Designing a minibinder for a Sulfobacillus acidophilus acetyltransferase

The binder covers a patch of a GCN5-related N-acetyltransferase from Sulfobacillus acidophilus, made up of the enzyme's first strand, nearby strands and acidic loop residues, and parts of two helices. All structures and effects on binding described here come from computer prediction rather than from experiments.

Target sequence: MVIREALASDRNALQSLYEELVSRNVLVTSTQIERFLKDDDNFLFVCDDSGLVLGTAQLGICMDAMFNNQPFAVVENVIVDSRHRRKGVGMRLLHHIETVCRARHCTKIMLVSGAERHGGHALFKRAGYVSDAMVGFKKYLGQSKGKGK

Starting binder, 69 residues: MPDVEPEPTPETLPGRRAYVLVQPGPKLTPLYVEAKSPADILEIIRRYARRLAEATGDPVTIEAFEPLD

In silico complex, binder last:
């Protein structure tokens, strides 16, 4: 089992995972995957078990104007293949993200999860994320109403 | 062609689990590996380093981190 950055060859697997995550209009391209590989502050992670991609998570590291050399991080698009849950895939993805963020001197990791995603909420809470300390706000800038992020 | 140059040895890797620093060009990211043996971990690291070097066109450096605690 490997947590690694996605390669262009993962396009089809990522497409399928994201179609499970959101309702429509997913288009994963090799070009976009390659952009993540070359970007120093954006990571597209996959969990690869013997050539099968079981899950993915996206990490963005953001400059912080208040704290020199102490960025913050945003996690998006966390999805584990519904056929491979209870294998610790989500936890390994989040633990790897935390390791990357600590090495980058991030002060915090932030994410927003749809209110109805109880399985994801349990995972994030188990990984030490706090849901009751603050209020999250989200505004859609288009005609999308997915099943959440 | 980018070179994949040095390799951690089996003696320097944790038994079945490792975090390994992999760096194609300026980007730095740890790789998490779980396998049955240190030799399997090393093979997985070498395979990924080759794929990454090909995908980025940059040389890949492999650095082993301390074992997981």
């Amino acid at each position: 089992m490997v947590i690694r950055e996605a390669l262009a060859s993962d396009r089809n697997a990522l497409q399928s995972l994201y179609e499970e995550l959101v309702s429509r209009n997913v288009l994963v391209t090799s070009t976009q995957i390659e952009r993540f590989l070359k970007d120093d502050d954006n990571f597209l992670f996959v969990c690869d078990d013997s050539g099968l991609v079981l899950g993915t998570a996206q990490l963005g590291i953001c400059m912080d104007a208040m704290f020199n050399n102490q960025p913050f991080a945003v996690v998006e698009n966390v999805i584990v293949d519904s056929r491979h849950r209870r294998k610790g895939v989500g936890m390994r993805l989040l633990h790897h993200i935390e390791t990357v963020c600590r090495a980058r001197h991030c002060t915090k990791i932030m994410l927003v999860s749809g209110a109805e995603r109880h399985g994801g909420h349990a995972l994030f809470k188990r990984a030490g994320y706090v849901s009751d300390a603050m209020v999250g706000f989200k505004k859609y800038l288009g005609q999308s109403k997915g099943k959440g992020k | 062609m980018p070179d994949v140059e040095p390799e951690p040895t089996p003696e320097t890797l944790p038994g079945r689990r490792a975090y390994v620093l992999v760096q194609p060009g300026p980007k730095l990211t740890p790789l998490y590996v779980e396998a049955k043996s240190p030799a399997d971990i090393l093979e997985i690291i070498r395979r990924y380093a080759r794929r990454l070097a090909e995908a980025t066109g940059d040389p890949v450096t492999i650095e082993a981190f301390e074992p997981l605690d």

At the outset, the binder's second strand pairs with the target's first strand, and the binder's helix rests against target Arg4 and Leu7. Each round makes one or more substitutions in the current lead, the best design so far.

Round 1. Problem: Would tyrosine in place of Arg51 make the binder bind better or worse? Solution: Worse, by prediction. Arg51, on the binder's helix, lies against target Leu7 and hydrogen bonds to target Ser9, though it sits near the like charge of target Arg4. With tyrosine, no reliable binding arrangement emerges. A rigid aromatic ring may fit poorly here, and the starting design remains the lead.

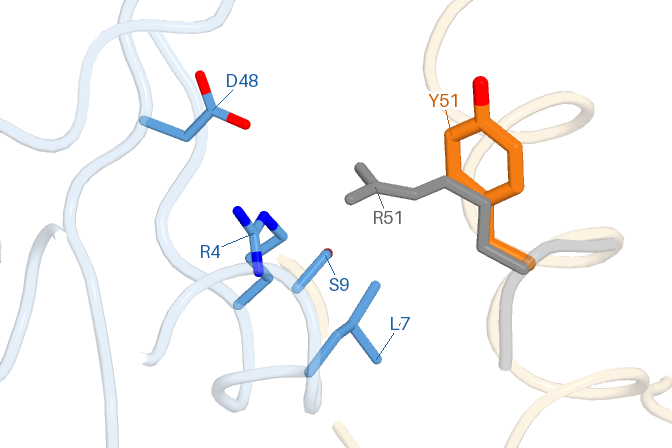
Tyrosine in place of Arg51 near target Arg4, Leu7 and Ser9, with the old side chain gray, the new one orange and target residues blue. These views use one predicted model apiece and draw its polar contacts as dashes; the text counts only contacts that most of the models share.

Round 2. Problem: If you try valine in place of Pro30, what do you anticipate? Solution: Essentially no change in predicted binding. In the binder's second strand, valine keeps proline's backbone hydrogen bond to target His96 and its contact with target Val100, and adds packing against His96. The binder shifts, bringing its Pro26 against target Asp40 and its Thr56 against target Leu37, while its Thr29 leaves target Glu5. Gains and losses may cancel, and proline stays.

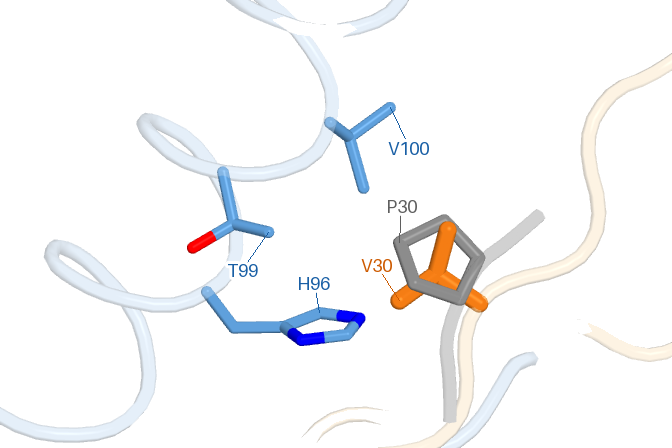
Valine in place of Pro30, with target His96, Thr99 and Val100.

Round 3. Problem: Suppose the current lead acquires asparagine in place of Lys27: which way does binding move? Solution: Sharply downward, the prediction says. Lys27, in the second strand, forms a salt bridge with target Glu5, hydrogen bonds to the backbone of target Phe36, Asp39 and Asn42, and nestles against target Asp39, Asp40 and Phe43. The variant has no dependable placement. Asparagine is short and neutral, so it probably can neither reach those backbone oxygens nor complement the acids. Lysine is kept.

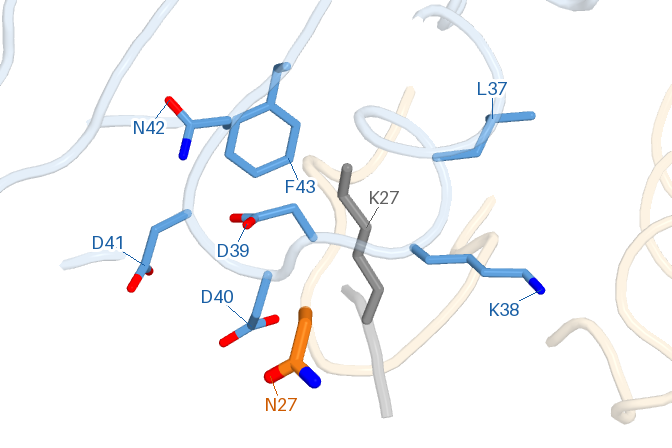
Asparagine in place of Lys27, laid onto the earlier pose beside target Asp39, Asp40, Asn42 and Phe43.

Round 4. Problem: Would glutamate in place of Lys27, with phenylalanine in place of Tyr48, improve the binder? Solution: Probably not; predicted binding is far worse, and the complex is uncertain. Glutamate brings a negative charge to an already acidic pocket. On the binder's helix, phenylalanine lacks the hydroxyl with which Tyr48 bonds to the backbone of target Glu5 while resting on target Arg4 and Leu7. Round 3 suggests that losing lysine is enough to explain the decline, so phenylalanine cannot be judged. Both are dropped.

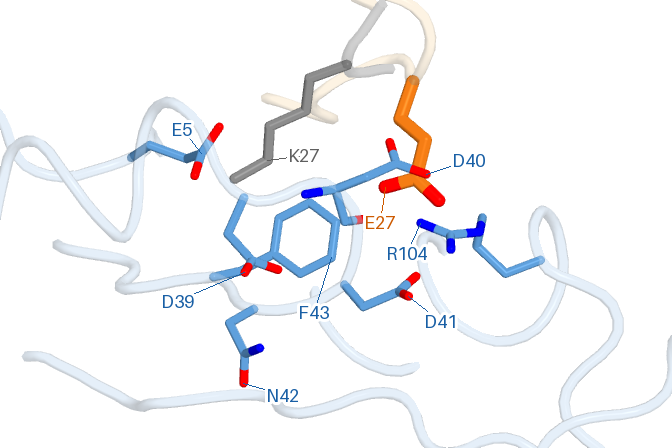
Glutamate in place of Lys27, laid onto the earlier pose near target Glu5, Asp39 and Asp40.

Round 5. Problem: Tighter or looser binding with tyrosine in place of Lys27 and arginine in place of Glu34? Solution: Much looser, as modelled, with no trustworthy complex. Binder Glu34, further along the second strand, pairs its backbone with target Met1 and forms a salt bridge with target Arg92. Arginine would turn that attraction into repulsion, while tyrosine removes the charge from the lysine pocket. Either could contribute, and the lead is unchanged.

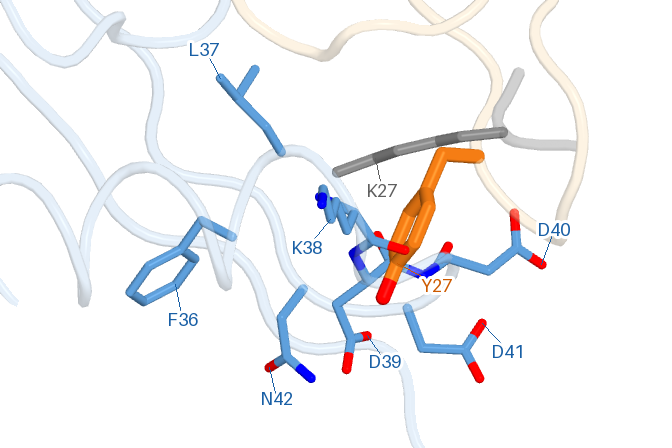
Tyrosine in place of Lys27, laid onto the earlier pose beside target Phe36, Asp39, Asp40 and Asn42.

Round 6. Problem: Would glutamine in place of Arg51 bind better or worse than the current lead? Solution: Better, according to the prediction. Glutamine still packs against target Leu7. It gives up the hydrogen bond to target Ser9, and binder Lys27 loses touch with target Phe43, but the like charge beside target Arg4 is gone. Since tyrosine also removes that charge yet fares worse, the benefit probably requires a slim, flexible side chain as well as neutrality. This variant becomes the lead.

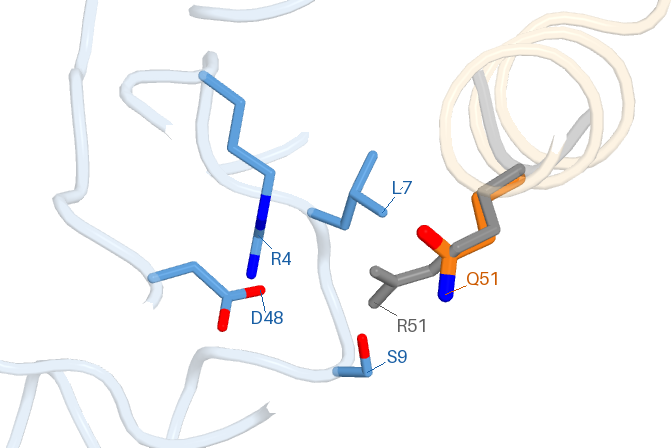
Glutamine in place of Arg51, with target Arg4, Leu7, Ser9 and Asp48.

Round 7. Problem: What do you expect from asparagine in place of Tyr19, tyrosine in place of Leu21, arginine in place of Leu28 and valine in place of Tyr48? Solution: An improvement in computed binding. Val48 gives up tyrosine's contacts with target Glu5 and Leu7, and sits against target Val2 and Arg4. In the binder's first strand, Asn19 grazes target His96 and Thr99, which Tyr19 no longer steadily reaches in the current lead, and position 21 stays clear of the target. Arg28, in the second strand, loses leucine's faint contact with target Phe43.

The binder also shifts. Its Arg47 gains a salt bridge with target Asp48, its Thr29 moves from target Glu5 to Phe45, and its Pro30 leaves target Phe43 and Phe45 while regaining a backbone hydrogen bond to His96. The smaller valine may permit this reseating, but no substitution can be credited alone. All four are carried forward.

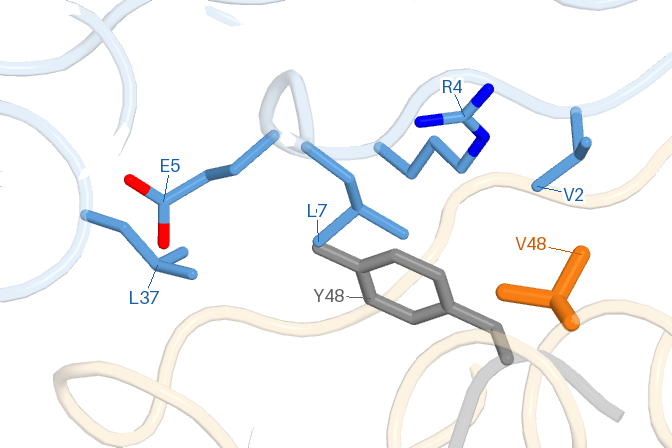
Valine in place of Tyr48, with target Val2, Arg4, Glu5 and Leu7.

Round 8. Problem: Where does binding go with serine in place of Glu34, lysine in place of Arg47, phenylalanine in place of Gln51 and isoleucine in place of Leu52? Solution: Most likely far downward, and the model cannot place the binder with confidence. Serine cannot keep the salt bridge to target Arg92. On the helix, lysine and isoleucine alter the side chains that meet target Asp48 and Leu7, respectively. Phenylalanine puts a ring at position 51, as in round 1, where glutamine now only brushes the target. The cause cannot be singled out, and none is kept.

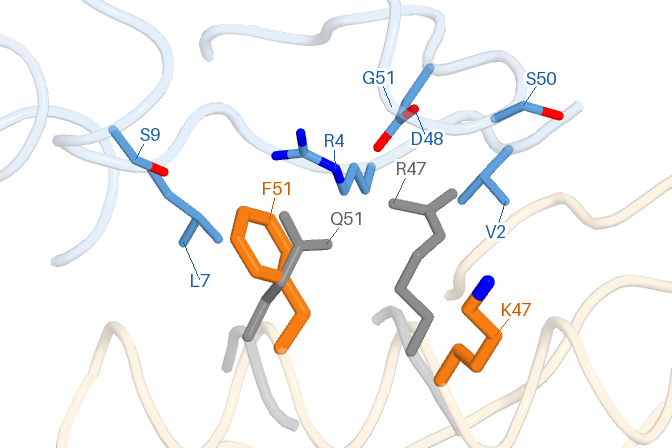
Phenylalanine in place of Gln51 and lysine in place of Arg47, near target Arg4, Leu7 and Asp48.

Round 9. Problem: Would glutamine in place of Asn19 and isoleucine in place of Tyr32 make a better binder? Solution: Probably not; the prediction is much worse and yields no settled complex. Binder Tyr32 pairs its backbone with target Ile3 and lays its ring against Ile3 and His96, a surface that isoleucine may be too small to cover. Asn19 has only a glancing contact, so position 32 is the likelier cause, though it is not tested alone. Both are discarded.

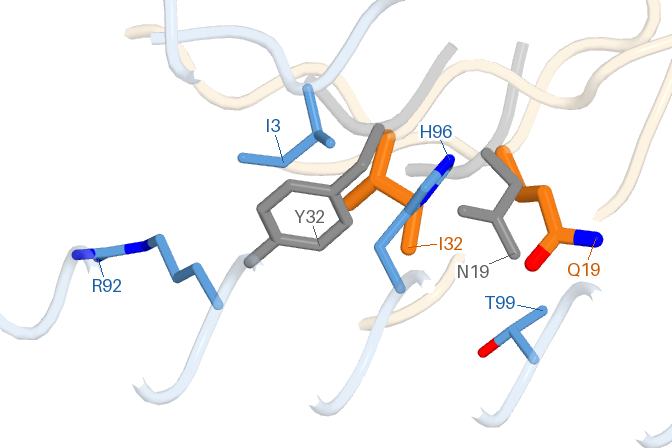
Isoleucine in place of Tyr32 and glutamine in place of Asn19, with target Ile3, Arg92, His96 and Thr99.

Round 10. Problem: Tighter or looser with histidine in place of Ile44? Solution: Looser, by prediction. Both side chains reach from the binder's helix to target Val2, so the contacts alone do not explain the decline. A polar ring may simply be a poorer partner for valine than a branched hydrocarbon is. Isoleucine stays.

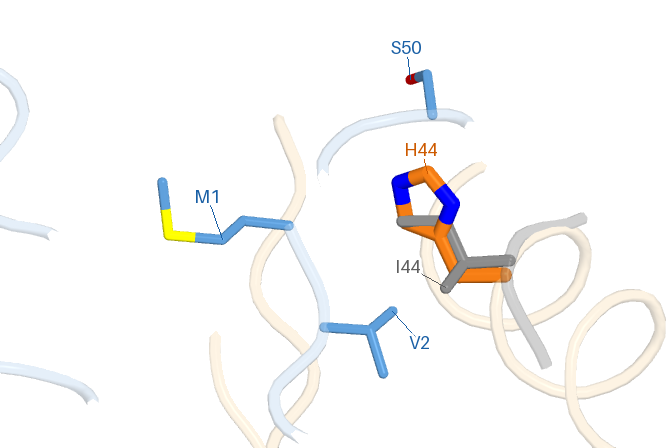
Histidine in place of Ile44, with target Met1, Val2 and Ser50.

Round 11. Problem: Would tryptophan in place of Lys27 and lysine in place of Ala55 bind better or worse? Solution: Far worse in the model. Tryptophan abandons the lysine pocket, lying against target Arg4, Glu5 and Leu7 and bonding to the Glu5 backbone. Binder Arg28 partly fills in, gaining a salt bridge with Glu5 and hydrogen bonds to it and to the backbone of target Phe36, but this apparently cannot compensate. On the helix, Lys55 skims target Leu7, as alanine does, and also Ser9. The lead stands.

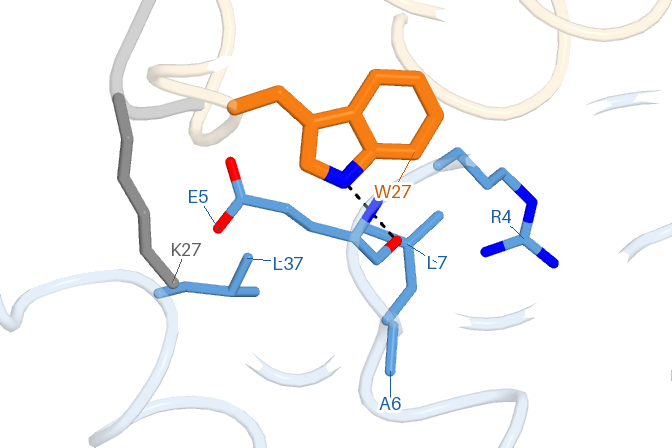
Tryptophan in place of Lys27 near target Arg4, Glu5 and Leu7, with the old binder laid onto the new pose.

Round 12. Problem: If you try valine in place of Pro30 in the current lead, what do you anticipate? Solution: A large predicted decline. Proline here contributes a backbone hydrogen bond to target His96, and with valine the binder finds no convincing position. The contacts do not explain why a substitution that is neutral in round 2 costs so much in this sequence. Proline is retained.

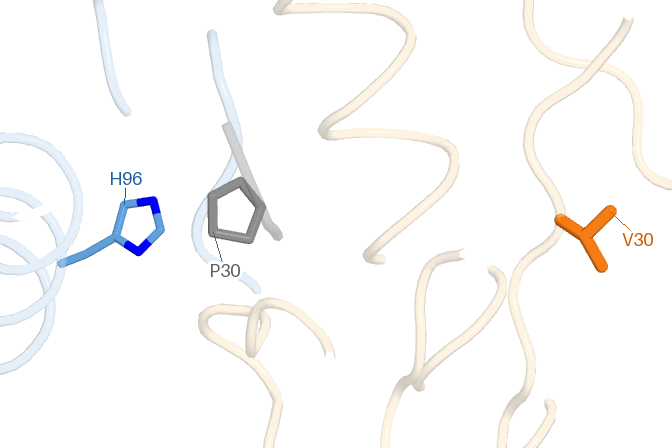
Valine in place of Pro30, laid onto the earlier pose beside target His96.

Round 13. Problem: Which way does binding move with alanine in place of Pro8 and valine in place of Pro24? Solution: Strongly upward, as computed. Neither position, one in a loop and one in the first strand, makes lasting contact with the target before or after. Elsewhere, binder Lys27 gains a hydrogen bond to the backbone of target Leu37 and loses contact with Asp40. Binder Thr29 trades target Phe45 for a hydrogen bond to Glu5, and binder Pro30 meets target Phe43. The effect seems indirect, perhaps because valine suits a strand better than proline does, but the substitutions are not separated. Both enter the lead.

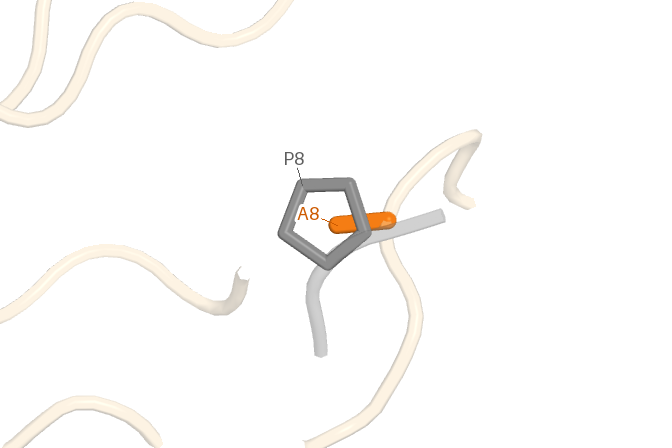
Alanine in place of Pro8, with no target residue close enough to be drawn.

Round 14. Problem: Would valine in place of Pro30 improve this lead? Solution: Probably yes; predicted binding is better. Valine keeps the backbone bond to target His96 and the contact with Val100, and exchanges target Phe43 and Phe45 for packing on His96. Binder Lys27 moves a backbone-directed hydrogen bond from target Leu37 to Phe36 and now lies against Leu37 and Asp40. Binder Val33 and Leu52 lose their contacts with target Val2 and Leu37, respectively. Given rounds 2 and 12, valine's value appears to depend on the surrounding sequence, possibly including nearby position 24. It is adopted.

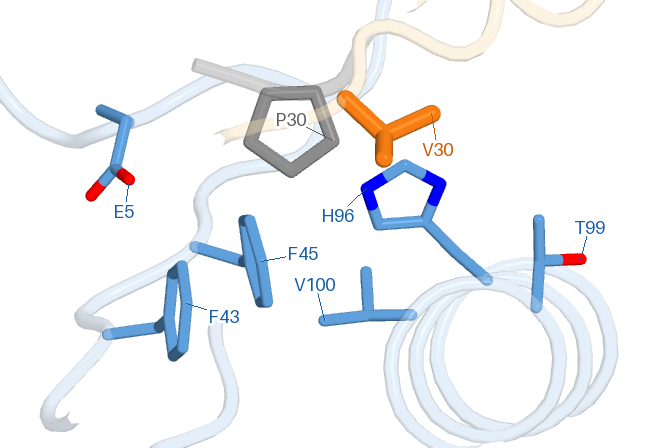
Valine in place of Pro30, with target Phe43, Phe45, His96 and Val100.

Round 15. Problem: Tighter or looser with aspartate in place of Glu11, arginine in place of Lys27, leucine in place of Val30 and aspartate in place of Glu34? Solution: Much looser, the model predicts. Arg27 preserves the charge, yet lysine's whole network gives way to a hydrogen bond with the backbone of target Leu37. Binder Arg28 also loses its salt bridge and backbone bond to target Asp40. Leu30 keeps hold of target His96 but trades Val100 for Thr99. Asp34 retains the Arg92 salt bridge and Met1 backbone pairing while losing packing on Met1, and loop position 11 stays away from the target. Arginine's broad tip probably misfits the pocket, though the other substitutions may contribute. None is kept.

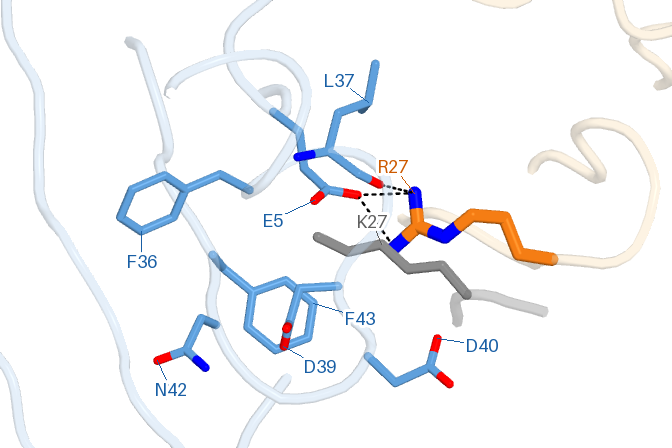
Arginine in place of Lys27, with target Glu5, Phe36, Leu37, Asp39 and Asn42.

Round 16. Problem: Would glutamine in place of Arg50 bind better or worse? Solution: Neither; predicted binding is about the same. This helix position has no persistent target contact with either side chain, which may be why removing the charge matters less than at position 51. Arginine stays.

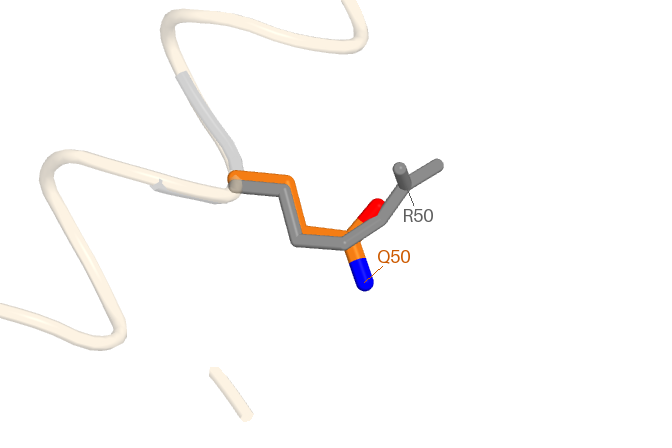
Glutamine in place of Arg50, with no target residue close enough to be drawn.

Round 17. Problem: What do you expect from isoleucine in place of Val30 and aspartate in place of Thr56? Solution: A decline in modelled binding. Isoleucine keeps valine's contacts and adds target Thr99. On the helix, Thr56 rests on target Leu37 and makes a backbone hydrogen bond to target Lys38, whereas aspartate only grazes Lys38. Binder Asp58 also loses its salt bridge to Lys38. The losses point toward position 56, without isolating it, and both substitutions are left out.

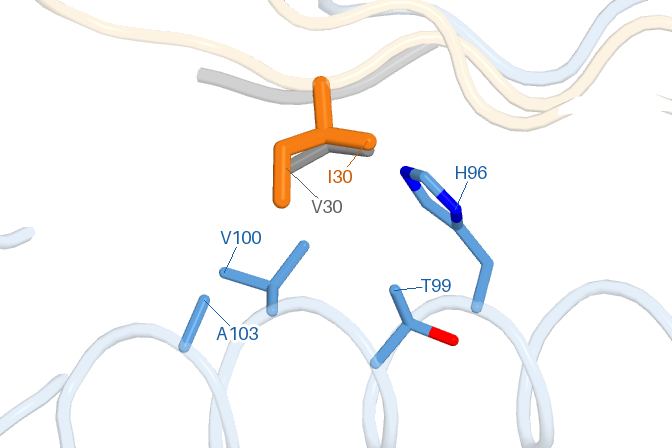
Isoleucine in place of Val30, with target His96, Thr99, Val100 and Ala103.

The best design overall comes from round 14. It carries Ala8, Asn19, Tyr21, Val24, Arg28, Val30, Val48 and Gln51, has a confidently modelled interface, and is predicted to bind far better than the starting design.

Final binder: MPDVEPEATPETLPGRRANVYVQVGPKRTVLYVEAKSPADILEIIRRVARQLAEATGDPVTIEAFEPLD

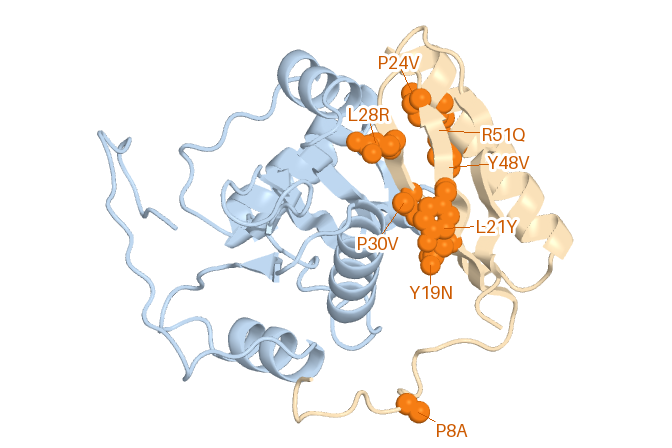
The final complex, with the target pale blue, the binder pale orange and side chains that differ from the start as orange spheres.

What does this target want from a binder? The predictions favor, above all, lysine at binder position 27, reaching target Glu5 and the backbone of Phe36, Asp39 and Asn42. Every variant that replaces it, even with arginine, is predicted to bind far worse. The rest of that strand carries much of the interface: Arg28 meets target Asp40, Thr29 bonds to Glu5, and Tyr32 and Glu34 pair with the target's first strand, offering a ring to Ile3 and His96 and a negative charge to Arg92. Valine at position 30 suits target His96 and Val100, but helps only in the sequence that has lost prolines 8 and 24.

On the binder's helix, the predictions favor aliphatic side chains at 44 and 48 against target Val2, arginine at 47 toward target Asp48, and neutral, flexible glutamine at 51 against target Leu7. Binder Thr56 and Asp58 hold the region of target Leu37 and Lys38. They argue against an aromatic ring at 51 and histidine at 44 and, less certainly because other substitutions come with them, against losing the ring at 32, the acid at 34 or the threonine at 56.